# Shaping a nanobody against a Mesobacillus zeae glutaredoxin family protein

The target is a glutaredoxin family protein from Mesobacillus zeae, and the binder is a 119-residue nanobody. All structures and binding effects here are computed, not measured.

Target sequence: MRLMGREVIVYTMEHCKFCEEEKEWLKSRGIPYEERNIVDNPSYLHDLEKRGVYGTPFTLIREDAGEEKAIKGFNQDVLEEYLGGMAKR

Starting nanobody: QVQLQESGGGLVQAGGSLRLSCAASGSISRLFYMGWYRQAPGKLRELVAAINRGGDVYYADSVKGRFTISRDNAKNTVYLQMNSLKAEDTAVYYCNARKLGPSSFDEYWGQGTQVTVSS

A model of the two together, with the target as the first chain:
Amino acid sequence: MRLMGREVIVYTMEHCKFCEEEKEWLKSRGIPYEERNIVDNPSYLHDLEKRGVYGTPFTLIREDAGEEKAIKGFNQDVLEEYLGGMAKR
Amino acid sequence: QVQLQESGGGLVQAGGSLRLSCAASGSISRLFYMGWYRQAPGKLRELVAAINRGGDVYYADSVKGRFTISRDNAKNTVYLQMNSLKAEDTAVYYCNARKLGPSSFDEYWGQGTQVTVSS
């Protein structure tokens, strides 16, 4: 799902407090995102493995021009930097 | 701690079959993923097949239609049925398991079992 030419993907897992906090942060700001729960699909875990990532949440922000940002953990400062312009009005 | 016990490797002629087993023991209640990786000499370790607790599976393209992963939840054991084996399947096969933590997942490996496919 894209907003303002950006696609936001959040990799999550069950029983992940910071995953829930990040989803609430995104929802509260009106930022659409795709959730990929690594427990539900082995290929989602494989996506993280290919990147050397061993924790959740893990957020990918993809631009239409092919630029990609990767964020490990629920880092509000970094999320605000990259997504602050997408806040709901 | 999670311990993984592999068995079933060996020497087999091309076109033959083998069945690998991996039994998990220890603190296994939060395991959510088990899978098989392989590493041939001079190559990087690659994911071959994986299964989650719900029975969803993944296969590498190179093994689709020939290999089947399955799980016996009562025994906490996963199996890899390998049919129509080829020389390029020769490798050390490793069992892998992932366990849920609060915001991370731990990774566990078996010792590996050799599979050798002779032409």

Numbering is sequential along each chain, with no antibody scheme. The site on the target is a helix running from P42 to E49, plus loops at M13–C16, I38–N41 and V53–T56. Each design mutates the baseline, meaning the best nanobody so far, and mutated residues always belong to the binder.

## 1. F32M and L100V

F32 in CDR1 rests on target I38, V39 and L45, and L100 in CDR3 on M13 and V39. Bottom line: much poorer predicted binding, so the baseline stays. No reliable binding arrangement emerges. Trimming both side chains may leave this hydrophobic patch poorly covered.

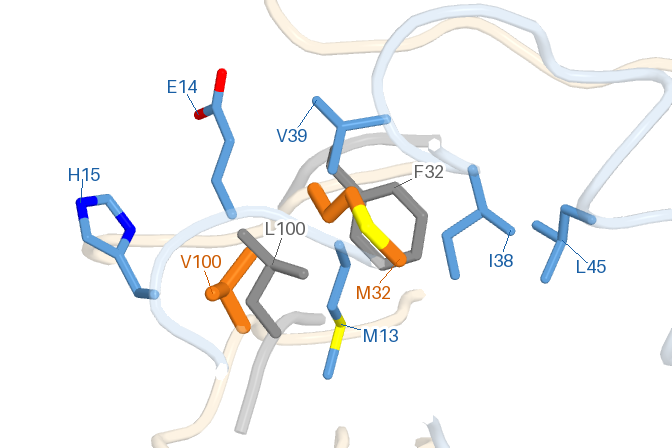
F32M and L100V near target M13, I38, V39 and L45, with old side chains gray, new ones orange and target residues blue. In every panel, a dashed line is a polar contact in that particular model; only those that persist from model to model count as bonds in the text.

## 2. R30T, V57F, S103Y and E107L

R30 (CDR1) grazes target H15, and V57 (CDR2) grazes P42. In CDR3, S103 brushes M13, G55 and T56, while E107 sits near the like-charged E49. The interface is plausibly less stable in the model, and the set is dropped.

Y103 reaches target F18 and forms a backbone hydrogen bond with T56, and L107 lies against Y54. However, T30 and F57 make no lasting contact, and binder Y33 loses P42. These mixed changes don't identify a culprit.

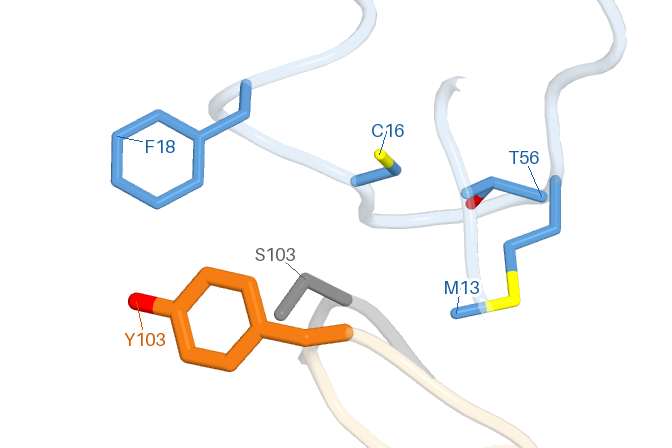
S103Y with target M13, C16, F18 and T56.

## 3. F32M and F105R

F32 and CDR3's F105 both cover target I38 and L45, with F32 also on V39 and F105 on Y54. Due to this pair, the predicted interaction is badly undermined, and neither is kept. The model finds no convincing complex. Arginine's charge probably suits this nonpolar surface poorly, though F32M may contribute.

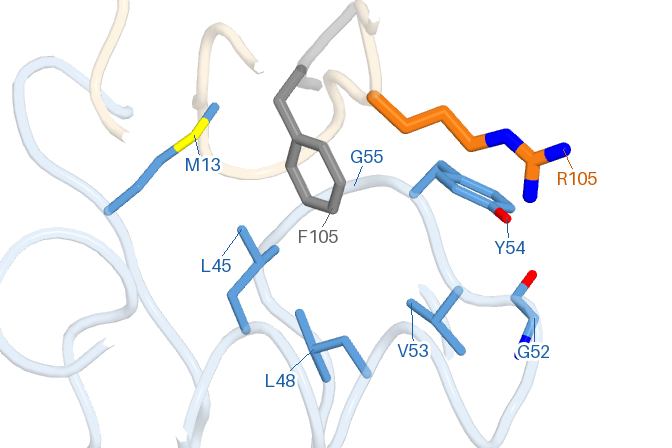
F105R, laid onto the baseline's pose, with target M13, L45, L48 and Y54.

## 4. Y33T

Y33 in CDR1 lies against target P42 and L45. Predicted affinity goes up, and this becomes the baseline. T33 keeps only L45, and binder E107 no longer sits close to E49. A smaller side chain may let the nanobody settle more comfortably against the helix.

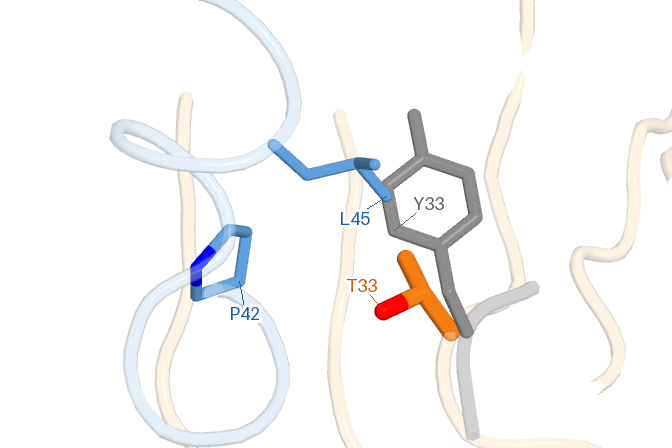
Y33T with target P42 and L45.

## 5. F105I

F105 contacts target I38, L45 and Y54, and in this baseline its backbone also hydrogen-bonds to Y54's. Bottom line: far poorer computed binding, so the baseline holds. No dependable placement is found. Isoleucine is hydrophobic too, but with the loop as it stands, it may not replace the ring's reach.

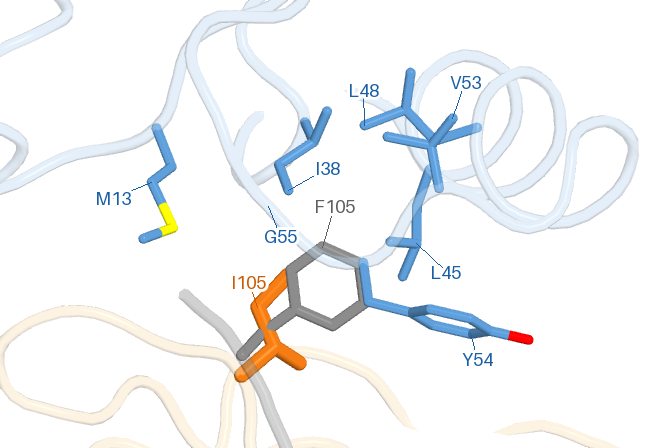
F105I with target I38, L45, Y54 and G55.

## 6. F105L

Leucine now replaces the same ring on target I38, L45 and Y54. The modelled interface is plausibly much less stable, and F105 stays. Again the docking is uncertain, which suggests that moving the side-chain branch doesn't make up for the ring in this background.

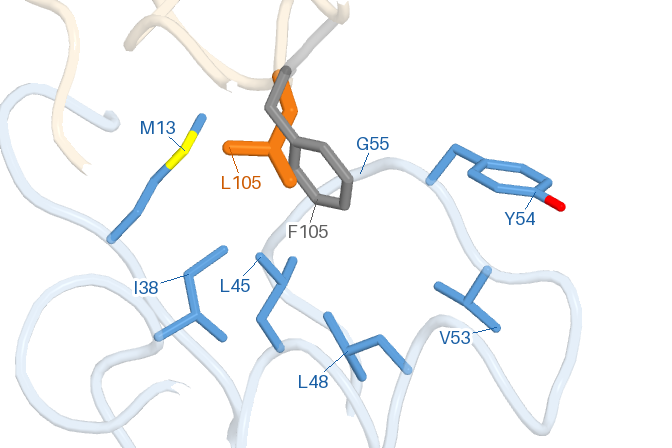
F105L with target I38, L45, Y54 and G55.

## 7. N52V, P102T, S103N and S104D

N52 in CDR2 hydrogen-bonds to the backbone of target V39 and D40 and touches P42. In CDR3, P102 skims H15, S103 skims M13, G55 and T56, and S104 skims M13, Y54 and G55. Together these mutations severely undermine the predicted interaction and are discarded. There is no trustworthy complex to inspect. Valine cannot make asparagine's side-chain hydrogen bonds, so N52V is a suspect, but it isn't isolated.

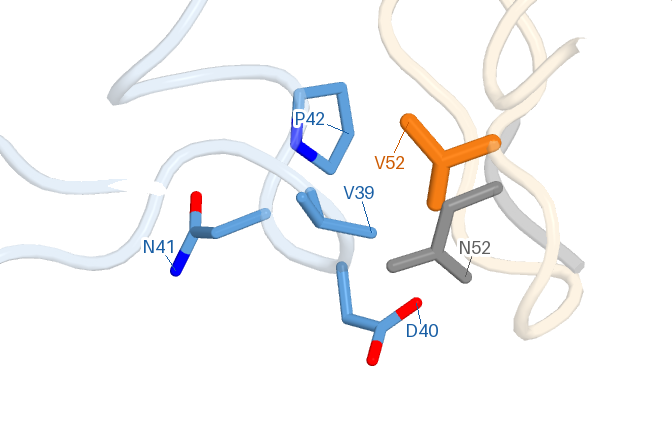
N52V with target V39, D40, N41 and P42.

## 8. T33N, L100F, F105L and E107L

T33 touches target L45, L100 covers M13 and V39, F105 covers I38, L45 and Y54, and E107 just reaches Y54. Predicted affinity drops sharply, leaving the baseline in place. The nanobody has no well-defined position. F105L was already costly alone, so we learn little about the others.

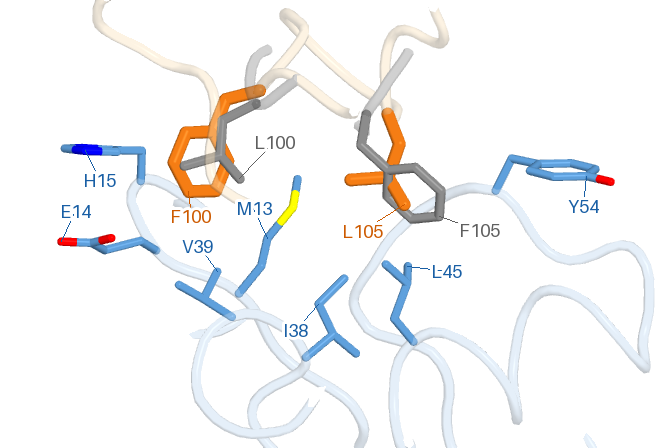
F105L and L100F with target M13, I38, V39, L45 and Y54.

## 9. R30A and G101D

R30 only grazes target H15, and G101 in CDR3 only grazes M13. Bottom line: much poorer predicted binding, and neither is carried forward. No clear binding mode appears. Such light contacts don't explain the loss, though a change in loop shape might.

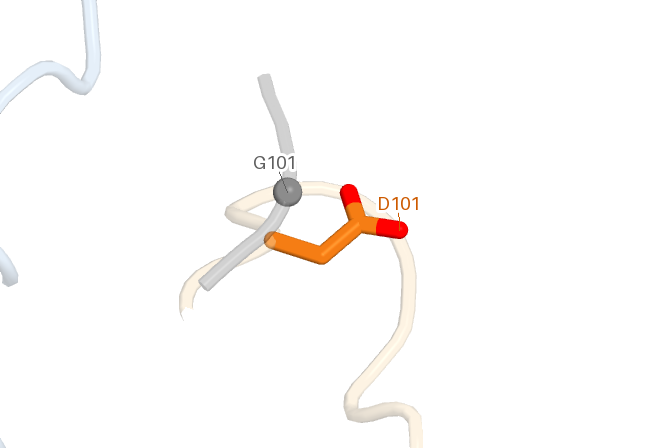
G101D, with no target residue close enough to draw.

## 10. A50M, D56K, R98G and S103F

In CDR2, A50 brushes target P42, and D56 brushes D40 and P42. In CDR3, R98 rests on L45 and forms a salt bridge with E49, while S103 skims M13, G55 and T56. The computed interface is plausibly far less stable, so the baseline stands. The model can't place this variant with confidence. Glycine gives up both of R98's roles, a likely cost, although the others may add to it.

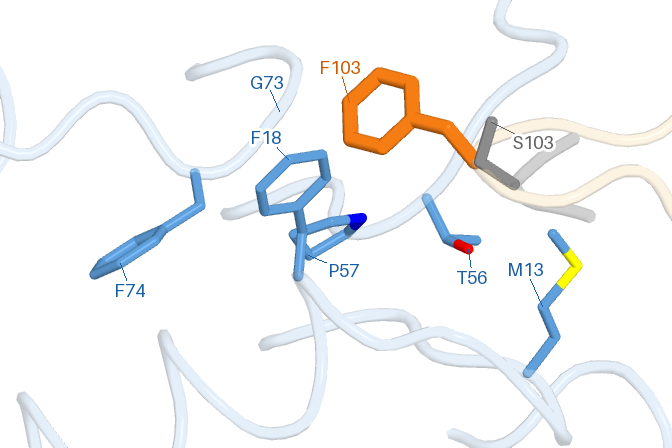
S103F with target M13, F18, T56 and P57.

## 11. A50M and P102G

A50 has only a slight contact with target P42, as P102 does with H15. Due to this pair, the predicted interaction is reinforced, and both enter the baseline.

M50 spreads across P42, L45 and H46, while G102 lightly skirts M13 through C16. Binder E107 now rests on Y54 but is near E49 again, and binder Y58 loses a hydrogen bond to H46. Methionine may fill spare room against the helix while glycine frees the loop, but the credit can't be divided.

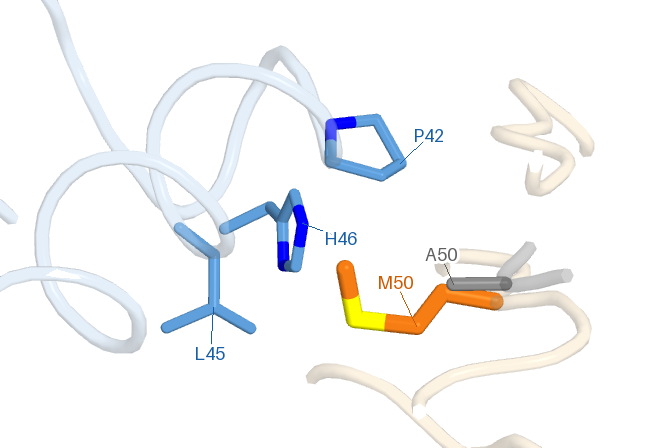
A50M with target P42, L45 and H46.

## 12. M50W and S103I

M50 covers target P42, L45 and H46, and S103 now has a backbone hydrogen bond with T56. Predicted affinity falls steeply, and the baseline is retained. No credible complex results. Tryptophan may overfill the space at the helix, or branched isoleucine may distort the loop.

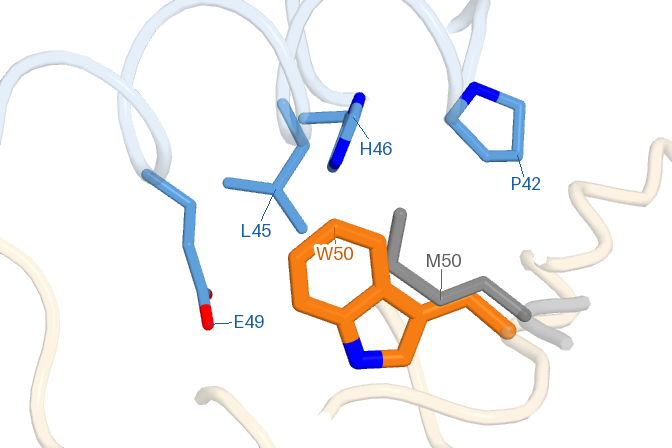
M50W with target P42, L45, H46 and E49.

## 13. G101D

In this baseline, G101 has no consistent contact with the target. Bottom line: predicted binding is essentially unaffected, and the mutation isn't adopted. D101 finds no regular partner either. The large loss in design 9 may therefore reflect R30A or the earlier background.

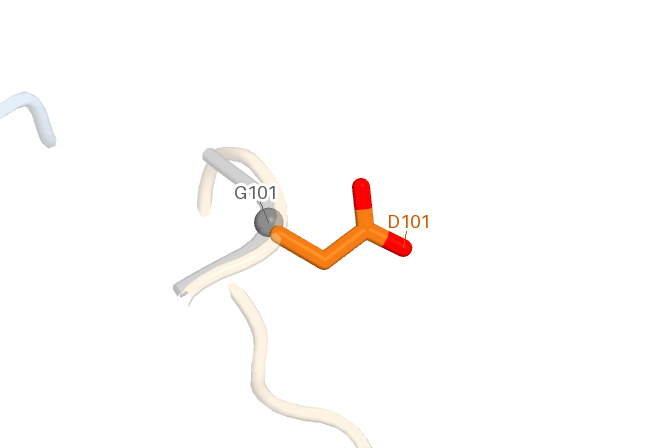
G101D, with no target residue within drawing range.

## 14. F32L and T33I

F32 spans target I38, V39 and L45, and T33 touches L45. The modelled interface is plausibly much less stable, so both are set aside.

I33 still meets L45, but L32 keeps only V39. Elsewhere on the binder, F105 gains M13 but loses its hydrogen bond to Y54, E107 leaves Y54, and N52 leaves P42. Reshaping CDR1 seems to shift the other loops too.

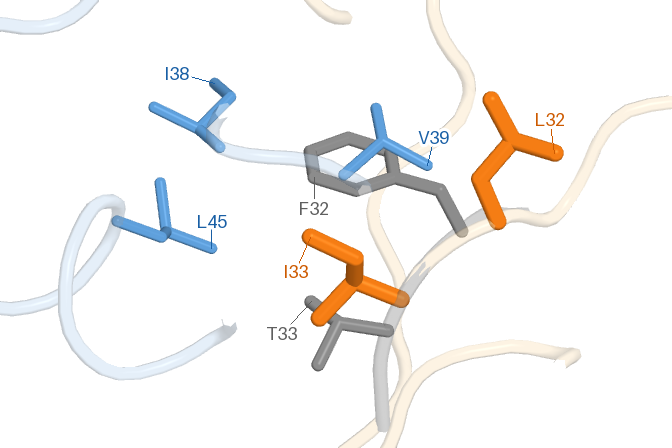
F32L and T33I with target I38, V39 and L45.

## 15. S103G and F105I

S103 and F105 make backbone hydrogen bonds with target T56 and Y54, respectively, and F105's ring covers I38, L45 and Y54. With these mutations the predicted interaction is reinforced, giving a new baseline.

Both hydrogen bonds survive, and I105 keeps I38 and Y54 while giving up L45. Binder R30 gains H15, and E107 loses Y54. Compared with design 5, isoleucine now has M50, G102 and G103 alongside it. A more flexible loop may seat it better, with M50 helping to cover L45.

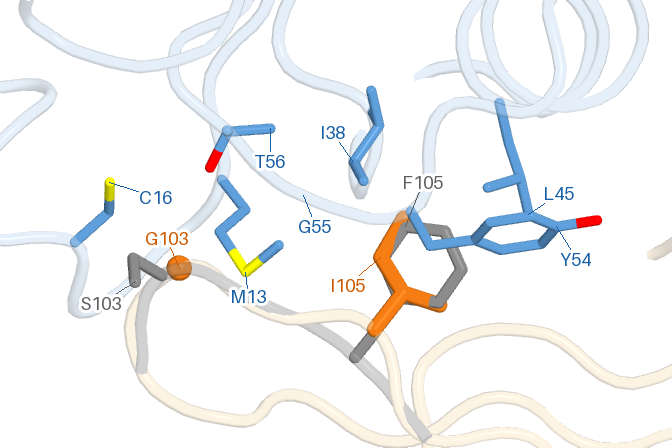
F105I and S103G with target I38, L45, Y54 and T56.

## 16. M34V, V57T, R98K and G101D

M34 in CDR1 has no lasting target contact, V57 grazes P42, and G101 grazes M13. R98 lies on L45 and pairs with E49. Predicted affinity rises, and all four join the baseline.

K98 keeps both of arginine's roles, V34 stays out of contact, and T57 still grazes P42. D101 now hydrogen-bonds to H15, and G102 gains a backbone hydrogen bond with E14. Binder L100 picks up I38 and L45 as F32 lets them go, and R30 leaves H15. CDR3 appears better seated, though no single mutation can claim the gain.

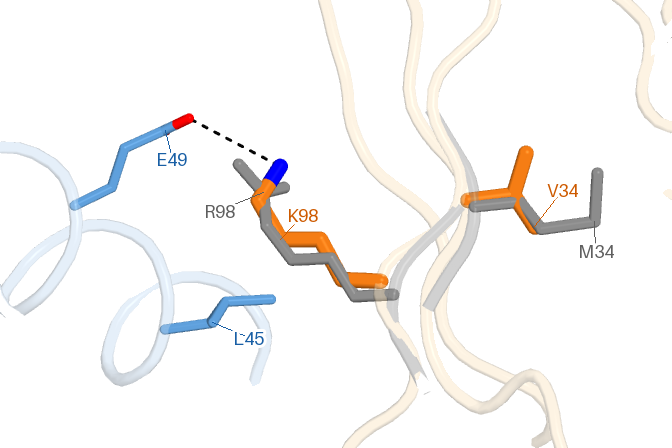
R98K and M34V with target L45 and E49.

## What this target wants from a binder

Design 16 is the best overall, with a confidently modelled interface and far better predicted binding than the start. It carries Y33T, M34V, A50M, V57T, R98K, G101D, P102G, S103G and F105I.

Final nanobody: QVQLQESGGGLVQAGGSLRLSCAASGSISRLFTVGWYRQAPGKLRELVAMINRGGDTYYADSVKGRFTISRDNAKNTVYLQMNSLKAEDTAVYYCNAKKLDGGSIDEYWGQGTQVTVSS

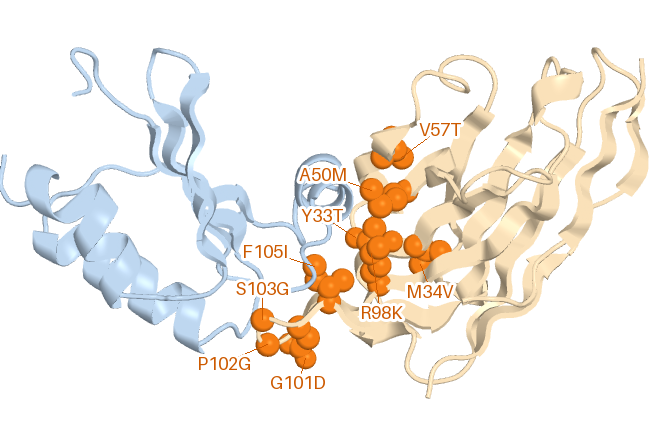
The final complex, with the target pale blue, the binder pale orange and side chains that differ from the start as orange spheres.

The predictions favor hydrophobic cover over target I38, V39, L45 and Y54, supplied by binder L100 and I105. Against the helix, they favor a small threonine at 33 and methionine at 50, with binder L47 and Y58 meeting H46. Target E49 suits a long, positive side chain at 98 and a hydrogen bond from framework Y37.

The favored designs also bond to the target's backbone: binder N52 to V39 and D40, G102 to E14, G103 to T56, and I105 to Y54. Glycines at 102 and 103 may help the loop fit, and D101 adds a bond to H15 in this setting.

The predictions caution against replacing F32 or N52, removing the charge at 98, putting a charge at 105, or using tryptophan at 50 or bulky residues at 103, although all of these were tested only alongside other mutations. They also argue against swapping out F105 on its own in the original loop, since isoleucine is favored there only after other positions have changed.